# Editing a nanobody against a Planctomycetaceae effector binding domain

The target is the effector binding domain of a bacterial transcription activator from Planctomycetaceae.

Target sequence: MQEFKVIPHQSIGPIHLGMLRDNVRQIFGYPNSVEQAHVKWGIHWPDRDFFFRNAFQVTYNSEFEVTHIEVASEPDYVVTFAGINVHTANPREVIAALEKLAPVDNEFREYPVNLWSPDLDLNLFRSQTNDGNFETIGISIPTS

Starting nanobody, numbered sequentially like the target: EVQLVESGGGLVQAGGSLRLSCVASGITSISDYVAWYRQPPGNERDWVATILEDVTVYADSVKGRFTVSRDNAKNTLYLQMNSLEPEDTATYYCWDFEYDIWGQGTLVTVSS

Backbone model:
Amino acid sequence: MQEFKVIPHQSIGPIHLGMLRDNVRQIFGYPNSVEQAHVKWGIHWPDRDFFFRNAFQVTYNSEFEVTHIEVASEPDYVVTFAGINVHTANPREVIAALEKLAPVDNEFREYPVNLWSPDLDLNLFRSQTNDGNFETIGISIPTS
Amino acid sequence: EVQLVESGGGLVQAGGSLRLSCVASGITSISDYVAWYRQPPGNERDWVATILEDVTVYADSVKGRFTVSRDNAKNTLYLQMNSLEPEDTATYYCWDFEYDIWGQGTLVTVSS
């Protein structure tokens, strides 16, 4: 059982923001599935690789550098943020810990289903508003 | 007993600099996840900066003026504050995530 630490502005586990796609694939091997960059209905969809039964998603820019990492629960690893298991811990405790480390955008339209921490460029997502556990955690390259 | 003690506050002119210290005692090392907060007089506590292992993140209001660092051998967290403005007047607190403890605070007053 591997531990993949979430470090904002840097990495989730061994995969770093800004890393080249070829290096990601050297670390994780061949992806389970691949989404090619395309335009559909006026929306630009980026290149993405999916690993670990599609639970570990890596998004690339046009230079094939990692711009976003989004990770769901998976039997082969545990995802931790500040020592907390993001997928199994009480979501109120996850939110409280996050808020102590940096502000959460309480005015974000999808709050609290999709929590956004702008200073950390970090999101936490769940499909329901019923206080269920978070399904994914993601980090992005800083926008500024 | 685990304690955090801030020091280095005082009165300074606008444009000046101060360096704050936060010394941890009762533990062998300050945690990998630590933060600085400040509370302006009569206001709520505001986030200033966080160290997450080897990554440092700053509030927009202090970027480029404040720098956080740590000296693990001394169990000390530092906040270097440059180009101080009257709006930086506050009691400054350090916080340790692992122990969920706050220091007593050190007052910084920036005069115009």

All structures and binding changes here come from computer predictions of the interface, not from measurements.

## Design 1

Q: What happens with tryptophan in place of the binder's Tyr33?

A: The edit is predicted to destabilize the complex. Tyr33, in CDR1, rests against Ala82 in a target loop, whereas the tryptophan variant cannot be placed with confidence. The larger double ring may not fit there. The starting design remains the parent sequence.

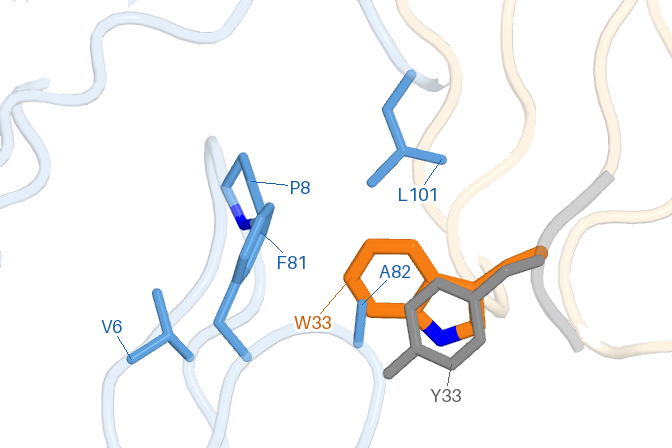
Tryptophan in place of Tyr33 near target Pro8, Ala82 and Leu101, with the old side chain gray, the new one orange and target residues blue. Here and below, any dashes link polar atoms that lie close in one sampled model; only those that persist from model to model count as bonds in the text.

## Design 2

Q: How does tyrosine in place of the binder's Leu52 fare?

A: It comes out far behind in the prediction and is dropped. Leu52, in CDR2, lies against the target's Pro8 and Leu101. The variant has no reliable binding geometry, which suggests that this hydrophobic spot has little room for a rigid ring with a polar tip.

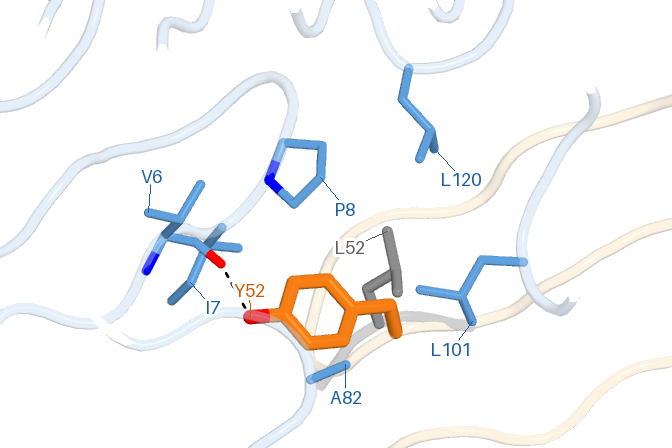
Tyrosine in place of Leu52, with target Pro8, Leu101 and Leu120.

## Design 3

Q: What follows from aspartate in place of Glu53 and asparagine in place of Tyr58, both in CDR2?

A: The pair is predicted to destabilize the complex greatly, and is discarded. Glu53 forms a salt bridge with Lys5 on a target strand, while Tyr58 only grazes the target's Asp119. Aspartate keeps the charge but may be too short to reach the lysine. With the variant's position uncertain, however, either edit could be responsible.

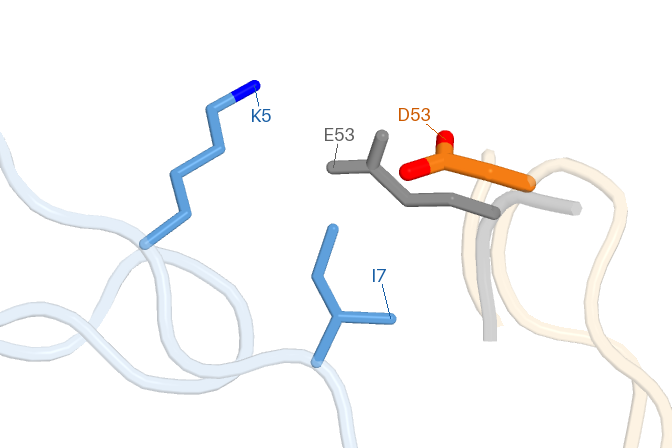
Aspartate in place of Glu53 beside target Lys5 and Ile7, with the variant overlaid on the earlier design's pose.

## Design 4

Q: What about isoleucine in place of Leu52 in CDR2, with aspartate in place of Glu98 in CDR3?

A: This design comes out ahead in the prediction and becomes the parent sequence. Leu52 touches the target's Pro8 and Leu101, while isoleucine touches Pro8 and Leu120. It is equally large and hydrophobic, but branches nearer the backbone, which may suit this surface. Neither acid at binder position 98 makes a lasting contact, and the gain cannot be assigned to one edit.

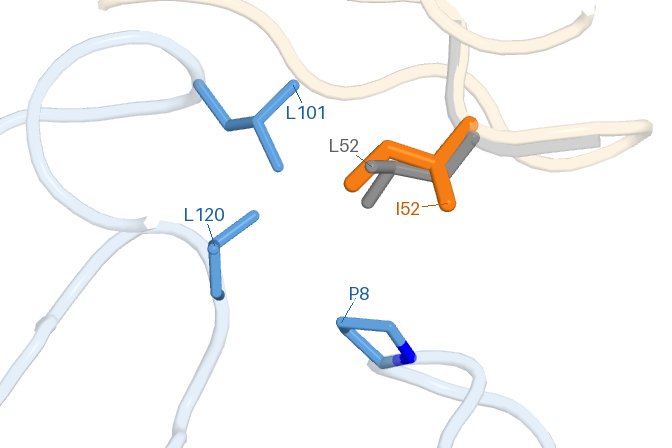
Isoleucine in place of Leu52, with target Pro8, Leu101 and Leu120.

## Design 5

Q: On the new parent sequence, what does tryptophan in place of Tyr33 do?

A: Again it is predicted to destabilize the complex, so tyrosine stays. Tyr33 still lies on the target's Ala82, and the tryptophan variant again lacks a dependable pose. The same result on both backgrounds points to a local mismatch, perhaps of size.

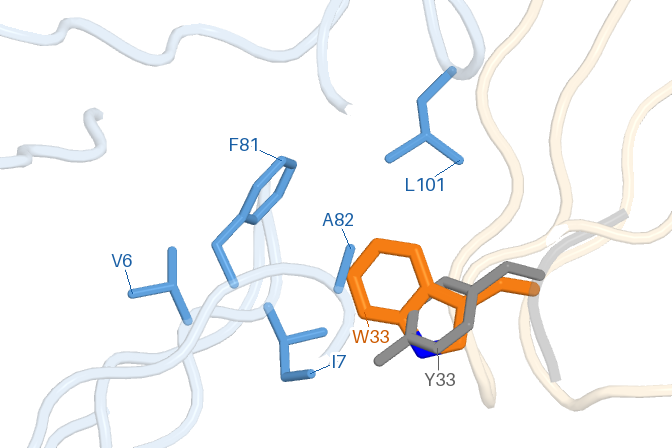
Tryptophan in place of Tyr33, with target Ile7, Ala82 and Leu101.

## Design 6

Q: How does CDR3 respond to leucine in place of Phe97 and arginine in place of Tyr99?

A: The design falls far behind in the prediction and is set aside. The binder's Phe97 covers a hydrophobic patch of target Ala82, Ala97 and Leu101, while its Tyr99 has no persistent contact. The model cannot settle on a pose for the variant. Leucine offers less surface and arginine adds positive charge, but this result does not separate their effects.

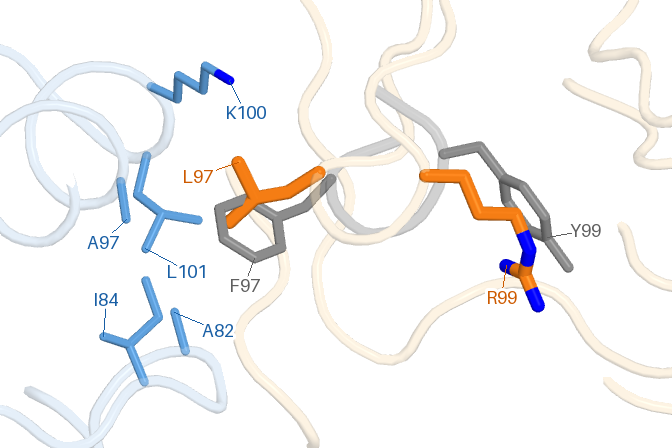
Leucine in place of Phe97 and arginine in place of Tyr99, with target Ala82, Ala97, Lys100 and Leu101.

## Design 7

Q: What does leucine in place of the binder's Phe97 do alone?

A: It comes out about level in the prediction, and the parent sequence is unchanged. Leucine keeps the target's Ala82 and Ala97 but loses Leu101, while the binder's framework Tyr37 gains a hydrogen bond to the backbone of target Glu99. Since leucine is tolerated, Design 6 probably suffers from its arginine, alone or in combination.

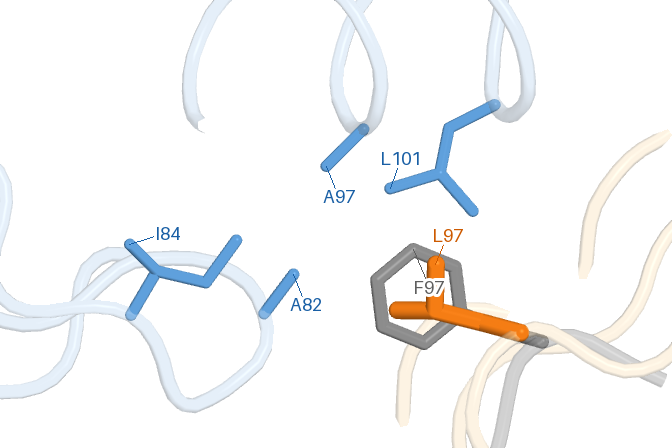
Leucine in place of Phe97, with target Ala82, Ala97 and Leu101.

## Design 8

Q: What is the effect of serine in place of Asp54 in CDR2 and isoleucine in place of Phe97 in CDR3?

A: Together they are predicted to destabilize the complex, and neither is kept. Asp54 hydrogen-bonds to the target's Gln10, and Phe97 covers target Ala82, Ala97 and Leu101. The variant's contacts are too uncertain to read. Losing the charge could matter, as could isoleucine's branching close to the backbone.

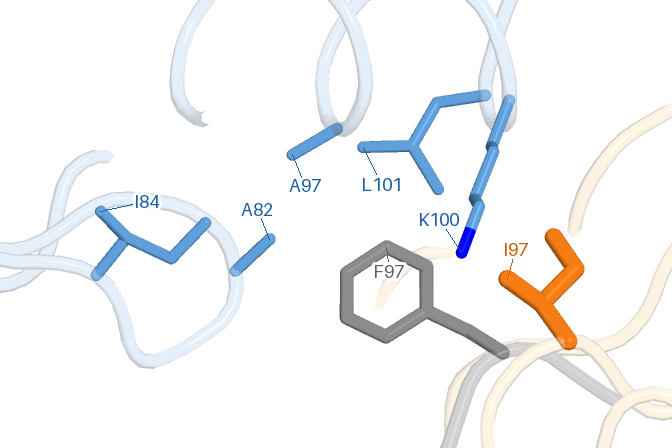
Isoleucine in place of Phe97, with target Ala82, Ala97 and Leu101.

## Design 9

Q: How do serine in place of Thr50 and phenylalanine in place of Val55 fare in CDR2?

A: They come out behind in the prediction and are dropped. Thr50 both packs against the target's Leu101 and hydrogen-bonds to its backbone, while Val55 sits against target Ile7 and Gln10. No trustworthy pose emerges for the variant. Serine keeps the hydroxyl but loses a methyl group, and phenylalanine may crowd the target strand, so either could contribute.

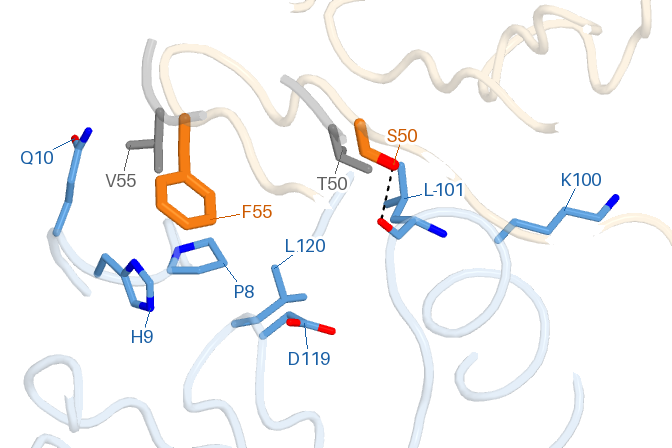
Phenylalanine in place of Val55 and serine in place of Thr50, with target His9, Gln10 and Leu101.

## Design 10

Q: What happens with proline in place of the binder's Val57?

A: The prediction puts this design behind, so valine stays. In the parent sequence this CDR2 residue touches the target's Leu120, and proline touches both Leu120 and His9. These contacts do not explain the loss. Proline restricts the backbone and lacks an amide hydrogen, so it may strain the binder itself.

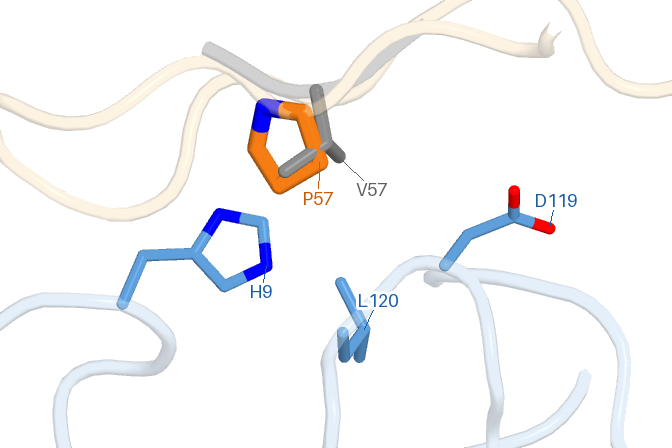
Proline in place of Val57, with target His9, Asp119 and Leu120.

## Design 11

Q: What comes of threonine in place of Ile52 in CDR2 and lysine in place of Asp100 in CDR3?

A: A large destabilization of the complex is predicted, and both edits are discarded. Ile52 lies against the target's Pro8 and Leu120, and the binder's Asp100 forms a salt bridge with the target's Lys100. The variant cannot be positioned reliably. Threonine brings a hydroxyl to a hydrophobic site, and lysine would set positive charge against positive charge. Both are plausible causes.

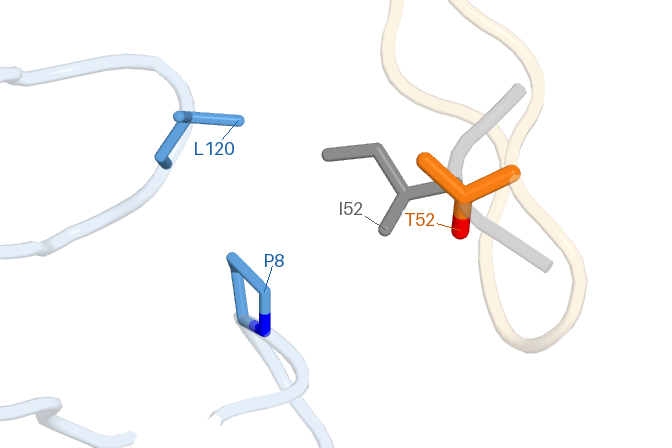
Threonine in place of Ile52 beside target Pro8 and Leu120, with the variant overlaid on the earlier design's pose.

## Design 12

Q: What about serine in place of the binder's Asp54, with glutamate in place of its Asp100?

A: This pair comes out behind in the prediction and is not kept. Serine preserves the hydrogen bond to target Gln10. Glutamate loses the salt bridge to target Lys100, against which the binder's Phe97 now packs. The lost bridge suggests that side-chain length matters as well as charge, although serine may share the blame.

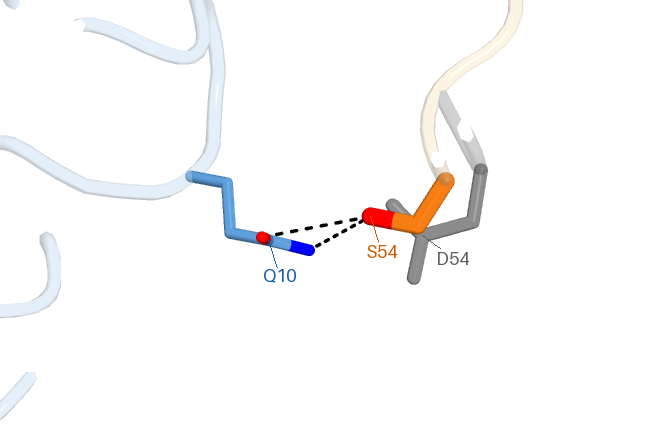
Serine in place of Asp54, with target Gln10.

## Design 13

Q: How do glutamate in place of Thr56 in CDR2 and glutamate in place of Asp96 in CDR3 affect the design?

A: They are predicted to stabilize the complex, and both enter the parent sequence. Neither position contacts the target consistently, before or after, so contacts offer no explanation. The added negative charge or a change in loop shape might help, but neither edit is tested alone.

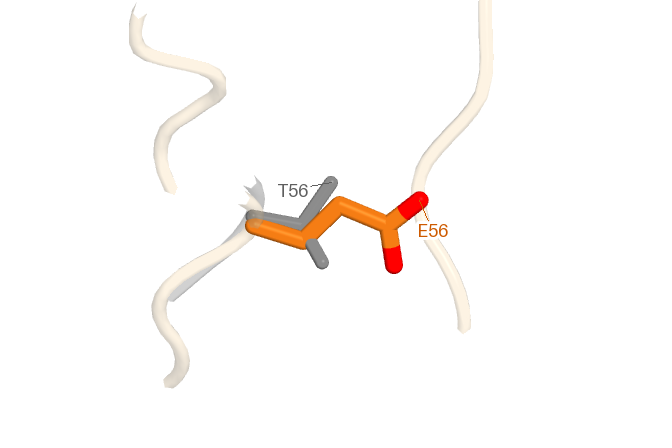
Glutamate in place of Thr56, with no target residue near enough to draw.

## Design 14

Q: What does glutamate in place of the binder's Trp95 do?

A: It is predicted to destabilize the complex severely, so tryptophan stays. Trp95, in CDR3, lies against Lys100 and Leu101 on a target helix, and the variant has no convincing pose. Glutamate could in principle pair with the lysine, but the site appears to need a broad nonpolar face against the leucine and the lysine's hydrocarbon stem.

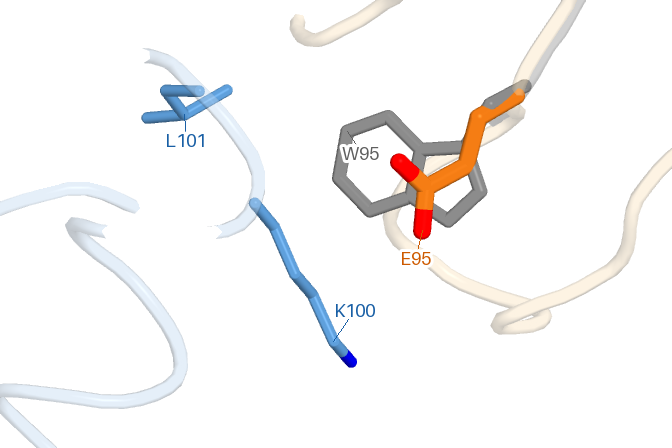
Glutamate in place of Trp95, with target Lys100 and Leu101.

## Design 15

Q: With Glu56 and Glu96 in the binder, how does leucine in place of Phe97 fare?

A: Here it comes out ahead in the prediction and is carried forward. Phenylalanine touches the target's Ala82 and Ala97, whereas leucine keeps only Ala82, and the binder's framework Trp47 gains packing against target Leu101. The smaller side chain may let the binder settle differently. Since the same edit is neutral in Design 7, its benefit seems to depend on the surrounding sequence.

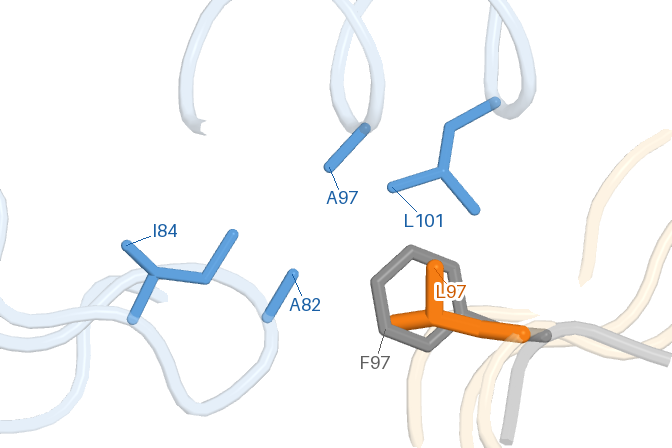
Leucine in place of Phe97, with target Ala82, Ala97 and Leu101.

## Design 16

Q: What happens with methionine in place of the binder's Tyr33?

A: The design lands far behind in the prediction and is dropped. Methionine touches target Ala82 and Leu101 just as tyrosine does, but the binder's Ile52 loses Leu101 and its Glu53 loses the salt bridge to target Lys5. Tyrosine's ring may help hold neighboring CDR2 in position, a role that neither flexible methionine nor bulkier tryptophan seems to fill.

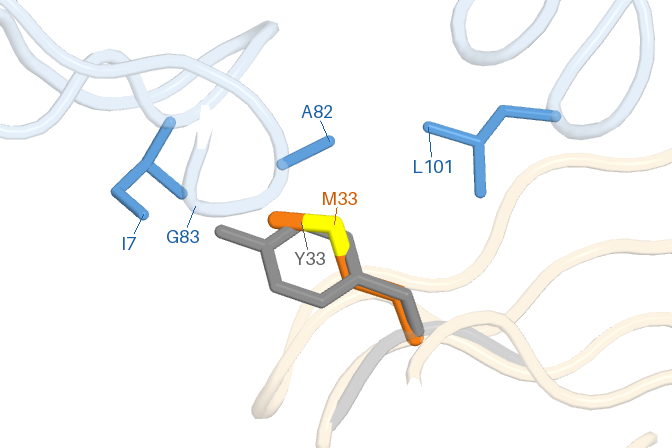
Methionine in place of Tyr33, with target Ile7, Ala82 and Leu101.

## What this target wants from a binder

The best overall is Design 15: EVQLVESGGGLVQAGGSLRLSCVASGITSISDYVAWYRQPPGNERDWVATIIEDVEVYADSVKGRFTVSRDNAKNTLYLQMNSLEPEDTATYYCWELDYDIWGQGTLVTVSS

It carries the new residues Ile52, Glu56, Glu96, Leu97 and Asp98. It comes out far ahead of the start in the prediction, with moderate confidence in its interface.

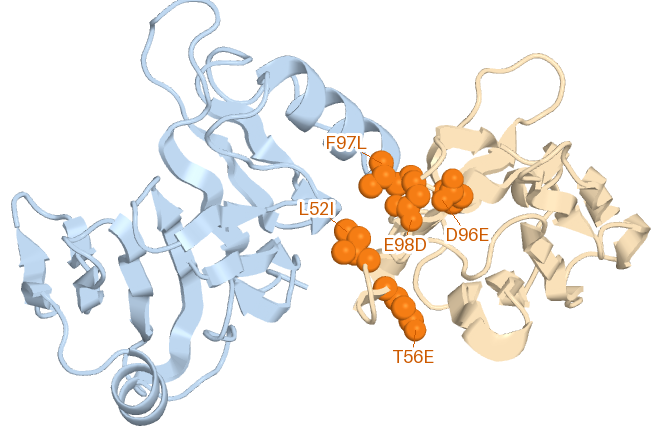
The whole final complex, with the target pale blue, the binder pale orange and side chains that differ from the start as orange spheres.

The predictions favor close hydrophobic packing around the target's Leu101, supplied by the binder's Tyr33, Trp47, Thr50, Ile52 and Trp95. The binder's Trp47 and Thr50 also hydrogen-bond to that leucine's backbone, and its Tyr37 to the backbone of target Lys100, though Tyr37 and Trp47 are never edited. Tyrosine is preferred at binder position 33, tryptophan at 95 and a medium aliphatic side chain at 52. At binder position 97, beside target Ala82, leucine matches or beats phenylalanine depending on the background. The small Val55 and Val57 cover the target's His9, Gln10 and Leu120.

Around this core, the predictions favor keeping the binder's acids at their original lengths: Glu53 for target Lys5, Asp54 for target Gln10 and Asp100 for target Lys100. That evidence comes from paired edits, so it is less certain.

The predictions disfavor tryptophan or methionine at binder position 33, tyrosine at 52, proline at 57 and glutamate at 95. Positive charge at binder positions 99 and 100 also looks best avoided, although it appears only alongside other edits.